The target was a bacterial outer-membrane lipoprotein carrier protein: MNKPLAALFICYSSYAQANTFSQFFNAFETLSANFAQQTISESGALLNHSSGYLLFKRPQQFIWQIERPNQQTLLLNDKQLWLVDTELEQASRKDVSTIKNTPLYWLLNRGNQLQKRPEYSHTQAGIDWFVTQQKNKLSFGFVNKKLHTITLINPLNQTIVVQFNAVVLNADIAENAFKLNLPKDFDIIQ

The starting design was an 85-residue minibinder: MPEKITKEEALALLRKLLAEGKGDPEILERAIRKVEEMPEEEARRYFAFIIAVLLISKGLLNLAIQNRSQLEQKNPKYISDLFSQ

Predicted complex (target, then binder):
């Protein structure tokens, strides 16, 4: 019933949460997950919904595959970043160096290699939140030490929420899973 | 349901970005030529793809992987503001 016990409990609780971000992002050589993404207006209206899957393999092999409502592929392999729109028969290729300060940047780096890591902020509804001090208010939510949600705010104050499920660490992923099989008639913008 | 950007509005935005030096000029010039030649619906979808490509080049990848339909919306100020960052 005194301040020392309350203070100790608060400090212990904060310490116990502090390493979840780094532990997760240091724990895998491969990562796969399904995702659902929503864009929400400043007033709370749902603007957009998409879903698909991701595959990641260190170093620097990544697929972000939107399956619904339209198929779009974001692929990183051989230090080349591809955006592919199958319906339009269009593709773009850029050097990986163009993706600093993005959520993908955090996947490309182990937690212990980051200068300004997200820090534990709070736990709400069973989700442990780690926040950045960036203008986009990038946040990472963990449930049972697994990545569950990413949120950020774009320059127009719209909230992007990415929810993950079926998160699997360290399963074998075939090297050819990251090979781009682009039909010859696609237009390529470099 | 949001109103979709017109071909005329898409061209005006691409020309503005080119004139202001906001984006790769070769990509913008090619995009303007292609949009001028395309039917309205195809032009709108191609415009959205071009905006995504330009956002990647600015390091705004989280915005570039948004669904194409959001980039097709009638919100030229929204697009312009993204390239002012």
């Amino acid at each position: 019933m005194n301040k020392p016990l309350a203070a100790l409990f608060i400090c212990y609780s904060s310490y116990a949460q502090a390493n979840t971000f780094s532990q997760f992002f240091n724990a895998f050589e491969t990562l796969s997950a399904n995702f659902a993404q929503q864009t929400i207006s400043e007033s709370g209206a749902l603007l957009n919904h998409s879903s698909g899957y991701l595959l990641f393999k260190r170093p620097q092999q990544f697929i972000w595959q939107i399956e619904r409502p339209n198929q779009q592929t974001l692929l990183l392999n051989d230090k080349q970043l591809w955006l592919v729109d199958t319906e339009l028969e269009q593709a773009s290729r850029k050097d990986v160096s163009t993706i600093k300060n993005t959520p993908l940047y955090w996947l490309l780096n182990r937690g212990n290699q980051l200068q300004k890591r997200p820090e534990y902020s709070h736990t709400q509804a069973g989700i442990d939140w780690f926040v950045t001090q960036q203008k986009n208010k990038l946040s990472f939510g963990f449930v049972n030490k697994k990545l569950h949600t990413i949120t950020l705010i774009n320059p127009l104050n719209q909230t992007i929420v990415v929810q993950f499920n079926a998160v699997v660490l360290n399963a074998d992923i075939a090297e050819n899973a990251f090979k781009l099989n682009l039909p010859k008639d696609f237009d390529i913008i470099q | 349901m949001p109103e979709k950007i017109t071909k005329e509005e898409a061209l005006a935005l691409l020309r503005k970005l080119l004139a202001e030096g906001k984006g790769d000029p070769e990509i913008l010039e090619r995009a303007i030529r292609k949009v001028e030649e395309m039917p309205e619906e195809e032009a709108r979808r191609y415009f959205a793809f071009i905006i995504a490509v330009l956002l990647i080049s600015k390091g705004l990848l989280n915005l570039a992987i948004q669904n194409r339909s959001q980039l097709e919306q009638k919100n030229p100020k929204y697009i312009s503001d993204l390239f002012s960052q």

The site lay mostly on the target's β-strands. Binder helices 2 and 3 faced target residues Leu83 to Lys94 and, near the C-terminus, Asp187 and Ile189. The binder loop after helix 3 met a hydrophobic surface that included target Trp64, Leu74 and Leu152, while helices 4 and 5 reached target Asn48, Pro155 and other residues.

Nothing here was measured: every structure and every effect on binding is a prediction. Each step altered the best design so far, called the parent sequence.

## Step 1: I56V

Binder Ile56, in helix 3, rested against target Leu83 and Lys94. With valine, predicted binding was essentially unchanged, and the parent sequence stayed. The shorter side chain touched target Leu81 instead, perhaps an even trade in packing.

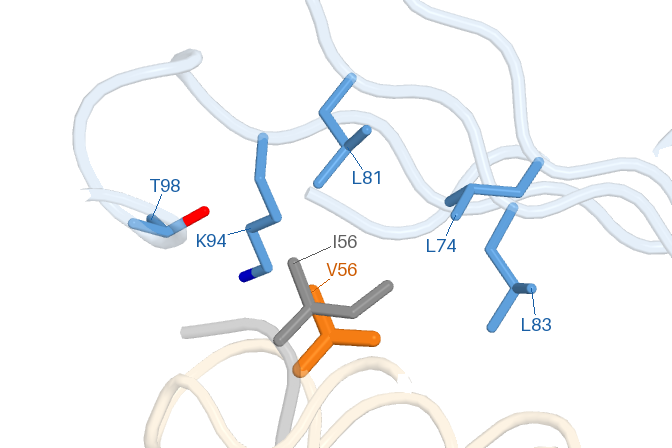
I56V near target Leu81, Leu83 and Lys94, with the old side chain gray, the new one orange and target residues blue. Throughout, dashed lines are the polar contacts of just the one model drawn; the description keeps to bonds found in a majority of the models.

## Step 2: R68S

Binder Arg68, in helix 4, formed salt bridges with target Asp85 and Glu87 and touched Leu88. The serine variant ranked about the same and was not kept. Serine only grazed target Gln72, but binder Arg45 gained a salt bridge to target Asp85, which may have compensated.

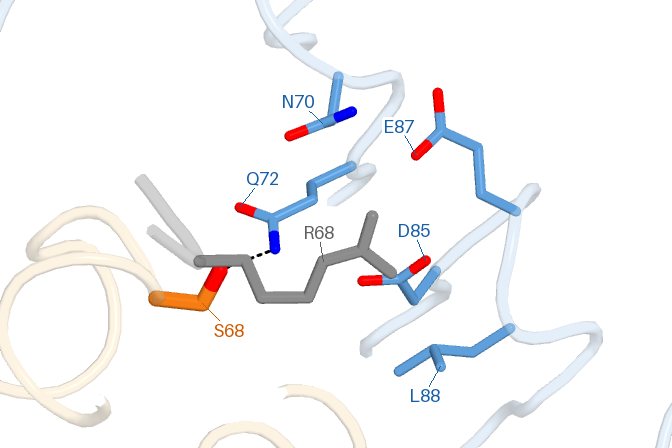
R68S beside target Gln72, Asp85, Glu87 and Leu88.

## Step 3: K34Y

Binder Lys34, in helix 2, made a salt bridge with target Asp187. Tyrosine was predicted to impair binding severely and was rejected. The binder could no longer be placed reliably on the target. Loss of the charge pair is a plausible cause, though the bulky ring could also have interfered.

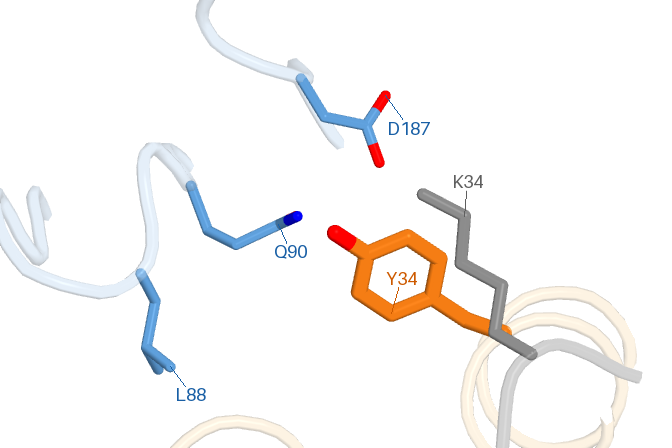
K34Y laid onto the earlier pose, near target Leu88, Gln90 and Asp187.

## Step 4: S57R

Binder Ser57, in helix 3, hydrogen-bonded to target Lys94. The arginine variant ranked higher and became the parent sequence. Arg57 lay along target Lys94 and hydrogen-bonded to Ser92 and the backbone of Arg93. Its length and multiple donors probably let it reach acceptors that serine could not.

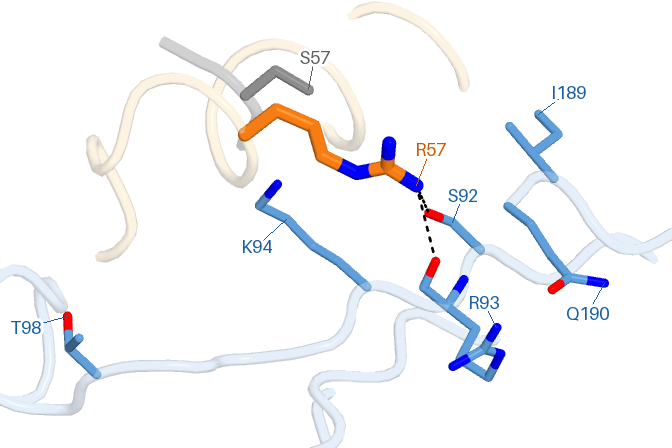
S57R with target Ser92, Arg93 and Lys94.

## Step 5: R57N

Asparagine replaced binder Arg57, which engaged target Ser92, Arg93 and Lys94. Predicted binding was reduced, so arginine stayed. Asn57 only brushed target Lys94 and made neither hydrogen bond, suggesting that polarity without reach was not enough.

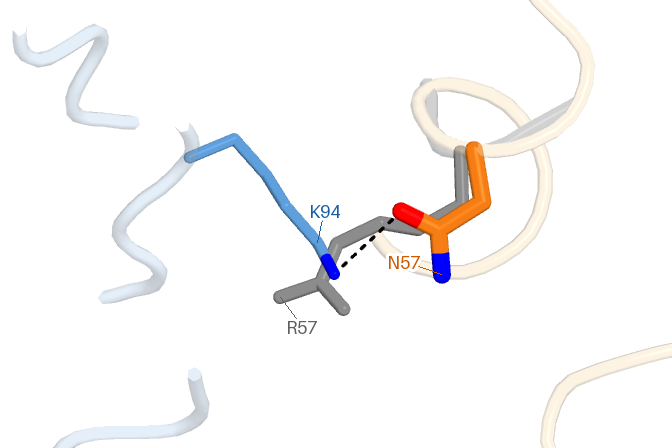
R57N near target Lys94, with the old binder laid onto the new pose.

## Step 6: R57G

The same binder arginine, with its bonds to target Ser92 and Arg93, was changed to glycine. This variant ranked lower and was dropped. Gly57 had only a faint contact with target Thr98. The missing hydrogen bonds likely mattered, and glycine also tends to destabilize helices.

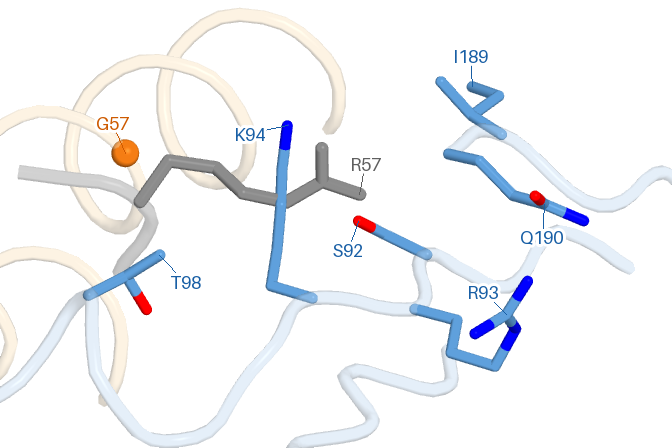
R57G among target Ser92, Arg93, Lys94 and Thr98.

## Step 7: I65M

Binder Ile65, in the loop after helix 3, leaned on target Trp64. Methionine left predicted binding about the same and was not adopted. It touched target Leu74 as well as Trp64, but the cost of ordering a flexible side chain may have offset the extra packing.

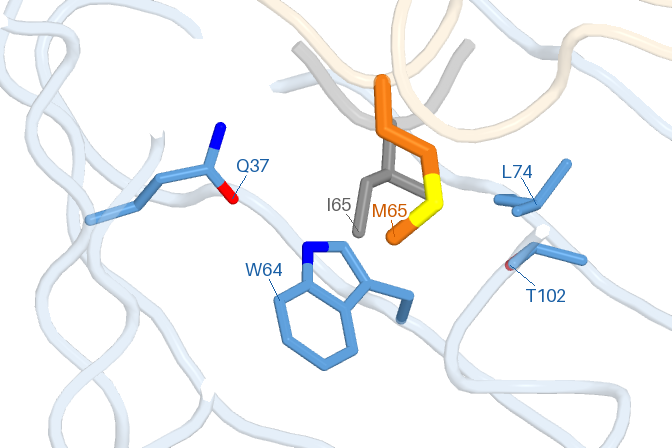
I65M beside target Trp64 and Leu74.

## Step 8: N67K

Binder Asn67, in the same loop, hydrogen-bonded to target Asn48 and the His49 backbone and touched Ser50. Lysine was expected to hurt binding and was discarded. It still contacted these target residues but lost the hydrogen bond to Asn48. It also brought a charge with no salt-bridge partner, a possible penalty.

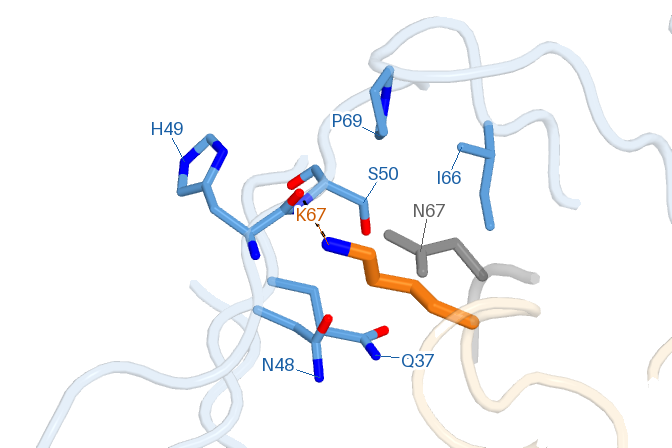
N67K with target Asn48, His49 and Ser50.

## Step 9: N67Y

Tyrosine next replaced binder Asn67, the partner of target Asn48, His49 and Ser50. The variant ranked about level with the parent sequence, which was retained. Tyr67 contacted target Ile66 and Pro69 and hydrogen-bonded to Asn70. These interactions apparently made up for the old ones, so the bond to target Asn48 seemed replaceable.

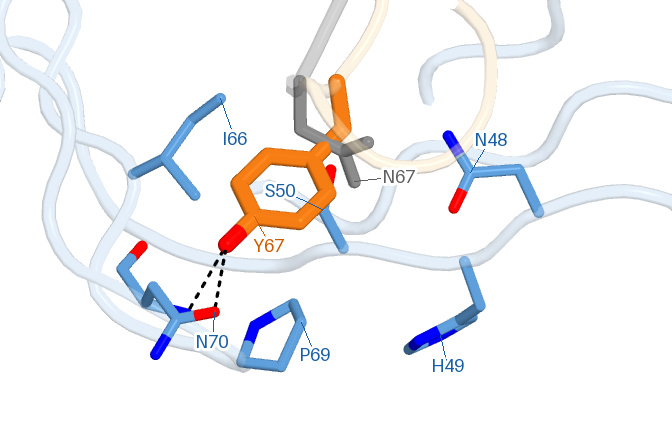
N67Y with target Asn48, Ile66, Pro69 and Asn70.

## Step 10: F49L+I65V

Binder Phe49, in helix 3, sat among target Leu83, Asp85, Leu88, Gln90 and Ala91, while binder Ile65 touched target Trp64. Shrinking both was predicted to diminish binding greatly, and neither substitution was kept. Leu49 traded target Ala91 for Ile189, Val65 moved to target Leu152 and Ile160, and binder Arg57 lost its bond to target Ser92. Leucine may have covered the surface less well than a flat ring, but the two effects could not be separated.

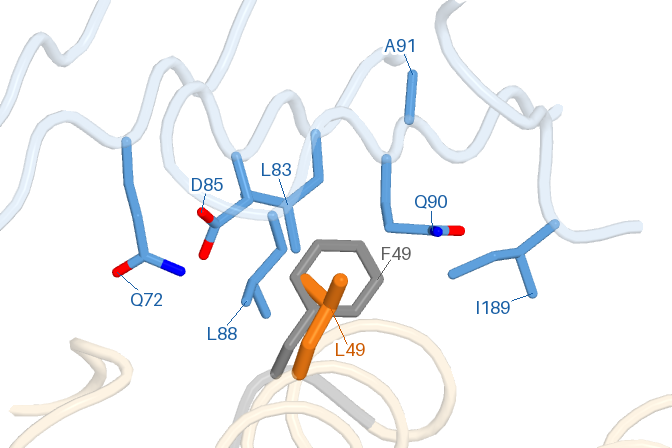
F49L among target Leu83, Leu88, Gln90, Ala91 and Ile189.

## Step 11: R68K+N75F

Binder Arg68 paired with target Asp85 and Glu87 and touched Asn70 and Leu88; binder Asn75, in a loop, skimmed target Leu156. The double variant ranked lower and was set aside. Lys68 kept only target Asn70 and Glu87, and Phe75 found no stable partner. Since serine had been tolerated at position 68, an exposed phenylalanine may have been the problem, though it was not tested alone.

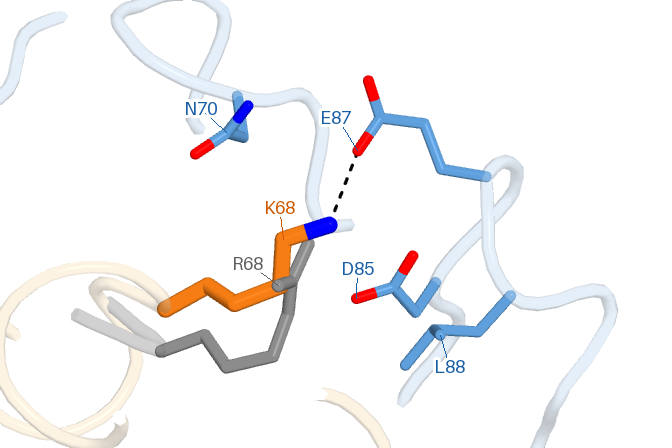
R68K beside target Asn70, Asp85, Glu87 and Leu88.

## Step 12: K34I+I50A

Binder Lys34 paired with target Asp187, and binder Ile50, in helix 3, had marginal contact with target Ile189. Predicted binding was sharply reduced, leaving the parent sequence in place. No dependable binding geometry emerged. Removing the salt bridge echoed step 3, although alanine might also have loosened the binder's own packing.

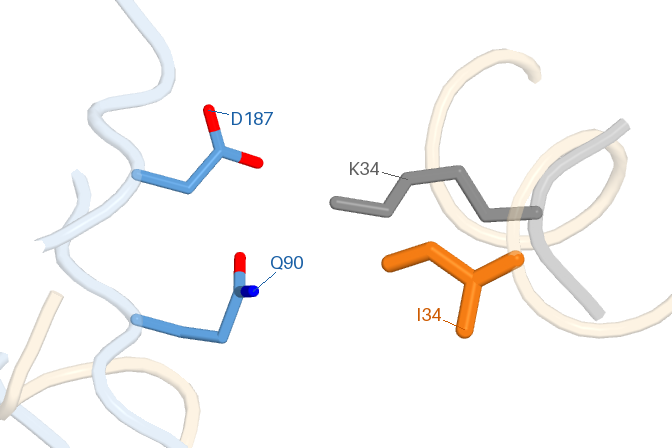
K34I laid onto the earlier pose, near target Gln90 and Asp187.

## Step 13: L63P

Binder Leu63, in the loop after helix 3, had no persistent target contact in the parent sequence. Proline was predicted to improve binding and was carried forward. The binder shifted, with Pro63 settling against target Trp64 and Leu104 and its backbone hydrogen-bonding to Gln37. Binder Arg57 gained bonds to the backbones of target Ile189 and Gln190. Proline restricts backbone motion and may have held the loop in a shape suited to this hydrophobic surface.

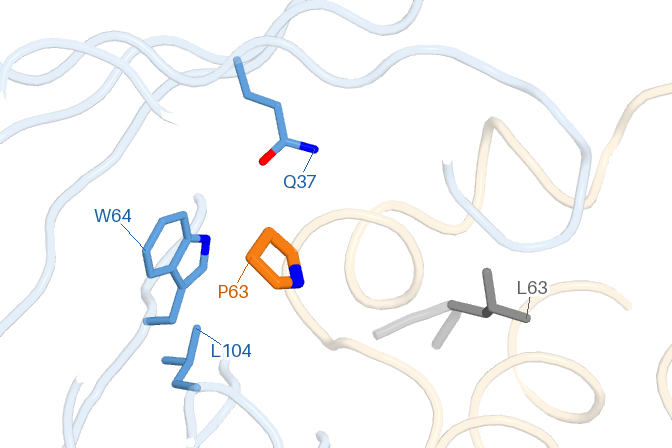
L63P near target Gln37, Trp64 and Leu104, with the old binder laid onto the new pose.

## Step 14: R57L

Binder Arg57 now hydrogen-bonded to target Ser92 and the backbones of Arg93, Ile189 and Gln190, while lying close to the positive charge of Lys94. The leucine variant ranked far lower and was rejected. Leu57 touched target Lys94 and Thr98, and the binder moved. A hydrocarbon side chain cannot supply those hydrogen bonds, whose value apparently outweighed any charge repulsion.

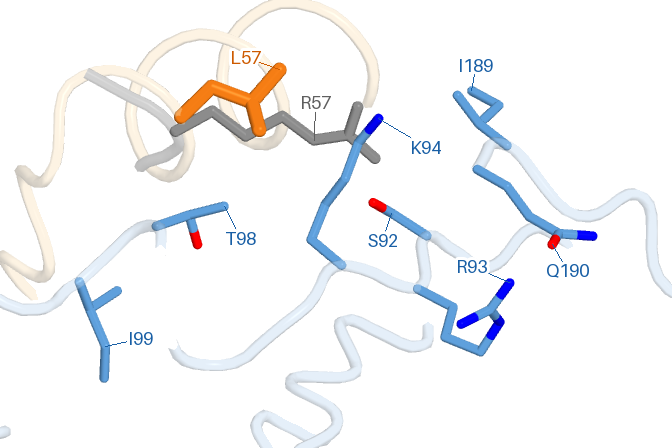
R57L with target Ser92, Lys94, Thr98, Ile189 and Gln190.

## Step 15: I65L+Q73F

Binder Ile65 by now lacked a lasting target contact, and binder Gln73, in the loop after helix 4, only brushed target Leu47 and Gln158. Together the substitutions were predicted to boost binding, and both entered the parent sequence. Leu65 nestled among target Trp64, Leu152 and Val162, and Phe73 lay against target Leu47. Added hydrophobic packing probably outweighed the loss of binder Asn67's bond to target Asn48, but neither substitution could be credited alone.

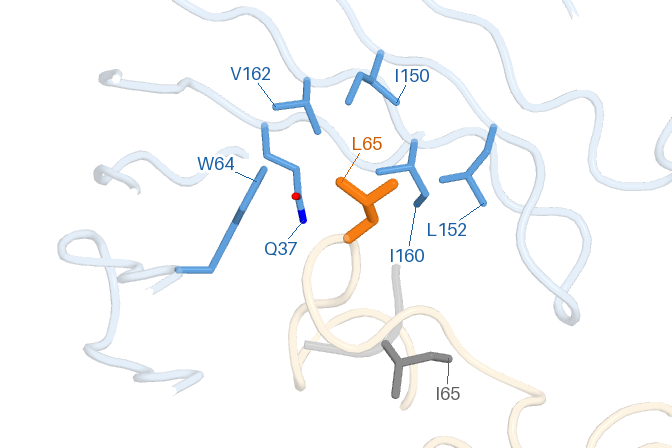
I65L near target Trp64, Leu152 and Val162, with the old binder laid onto the new pose.

## Step 16: Y46M+F73Q

Binder Tyr46, in helix 3, rested on target Gln90, and binder Phe73 on target Leu47. Replacing both was expected to hurt binding greatly, so both rings stayed. The variant's placement was too uncertain to give contacts. Earlier designs had docked with Gln73, which casts suspicion on Y46M without proving it responsible.

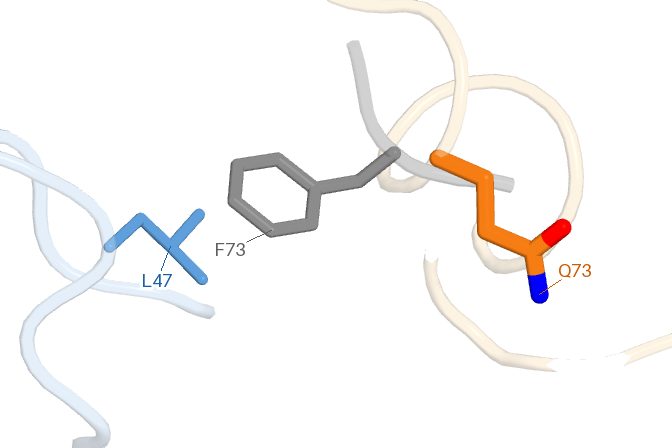
F73Q beside target Leu47.

## Step 17: N67E

Binder Asn67 now touched target Ile66. With glutamate, predicted binding was reduced, and asparagine was retained. Glu67 contacted target Ile160, while binder Arg68 lost its salt bridge to target Glu87. Both charged replacements at position 67 had ranked lower and tyrosine had not, suggesting that charge suited this position poorly.

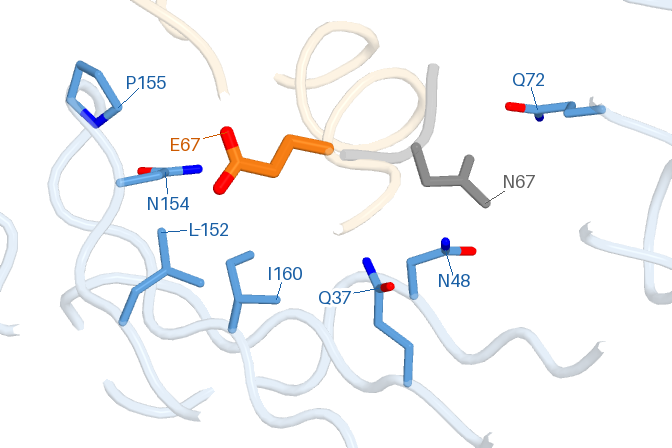
N67E with target Gln37, Asn48 and Ile160.

## Step 18: K34Q+F49L

These substitutions replaced binder Lys34, paired with target Asp187, and binder Phe49, seated among target Leu83, Asp85, Leu88, Gln90 and Ala91. The variant ranked far lower and was not kept. It had no well-defined position on the target. Losing the charge, the ring or both could explain this, as each loss had accompanied a large drop before.

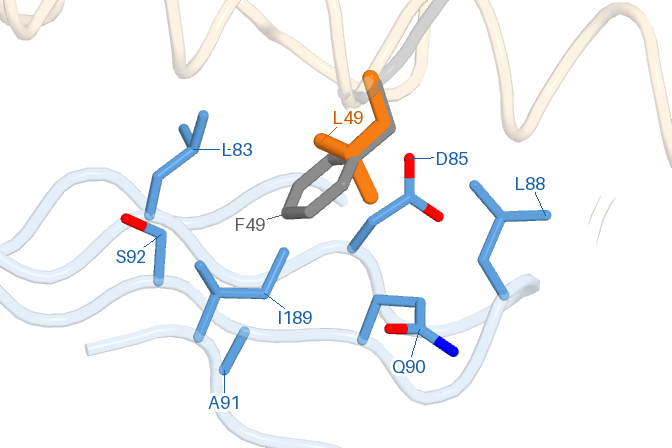
F49L laid onto the earlier pose, among target Leu83, Leu88, Gln90 and Ala91.

## The resulting design

The best design came from step 15, carried S57R+L63P+I65L+Q73F and ranked far higher than the start, with a confidently predicted interface: MPEKITKEEALALLRKLLAEGKGDPEILERAIRKVEEMPEEEARRYFAFIIAVLLIRKGLLNPALQNRSQLEFKNPKYISDLFSQ

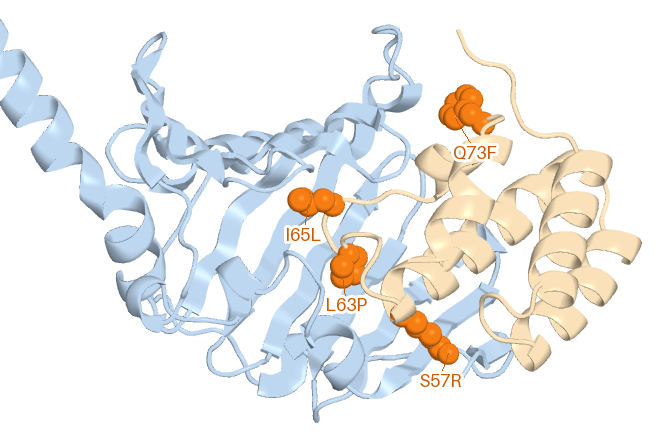
The final complex, with the target pale blue, the binder pale orange and side chains that differ from the start as orange spheres.

## What the predictions favored

The clearest preference was for arginine at binder position 57, long enough to hydrogen-bond to target Ser92 and the backbones of Arg93, Ile189 and Gln190. Serine, asparagine, glycine and leucine all ranked lower. The predictions also favored keeping binder Lys34 opposite target Asp187, and the aromatic Tyr46 and Phe49 against the region around target Gln90, although those rings were only changed in paired substitutions.

On the hydrophobic surface, the favored binder loop had a rigid Pro63, finally against target Leu74 and Leu104. Nonpolar residues at binder positions 65 and 73 were favored as a pair: leucine against target Trp64, Leu152 and Val162, and phenylalanine against target Leu47.

Binder positions 56 and 68 tolerated valine and serine respectively, so not every modelled salt bridge was essential. The predictions argued against removing the positive charge at position 34, putting a short or nonpolar residue at 57, or placing either charge at 67, and less certainly against losing the rings at 46 and 49.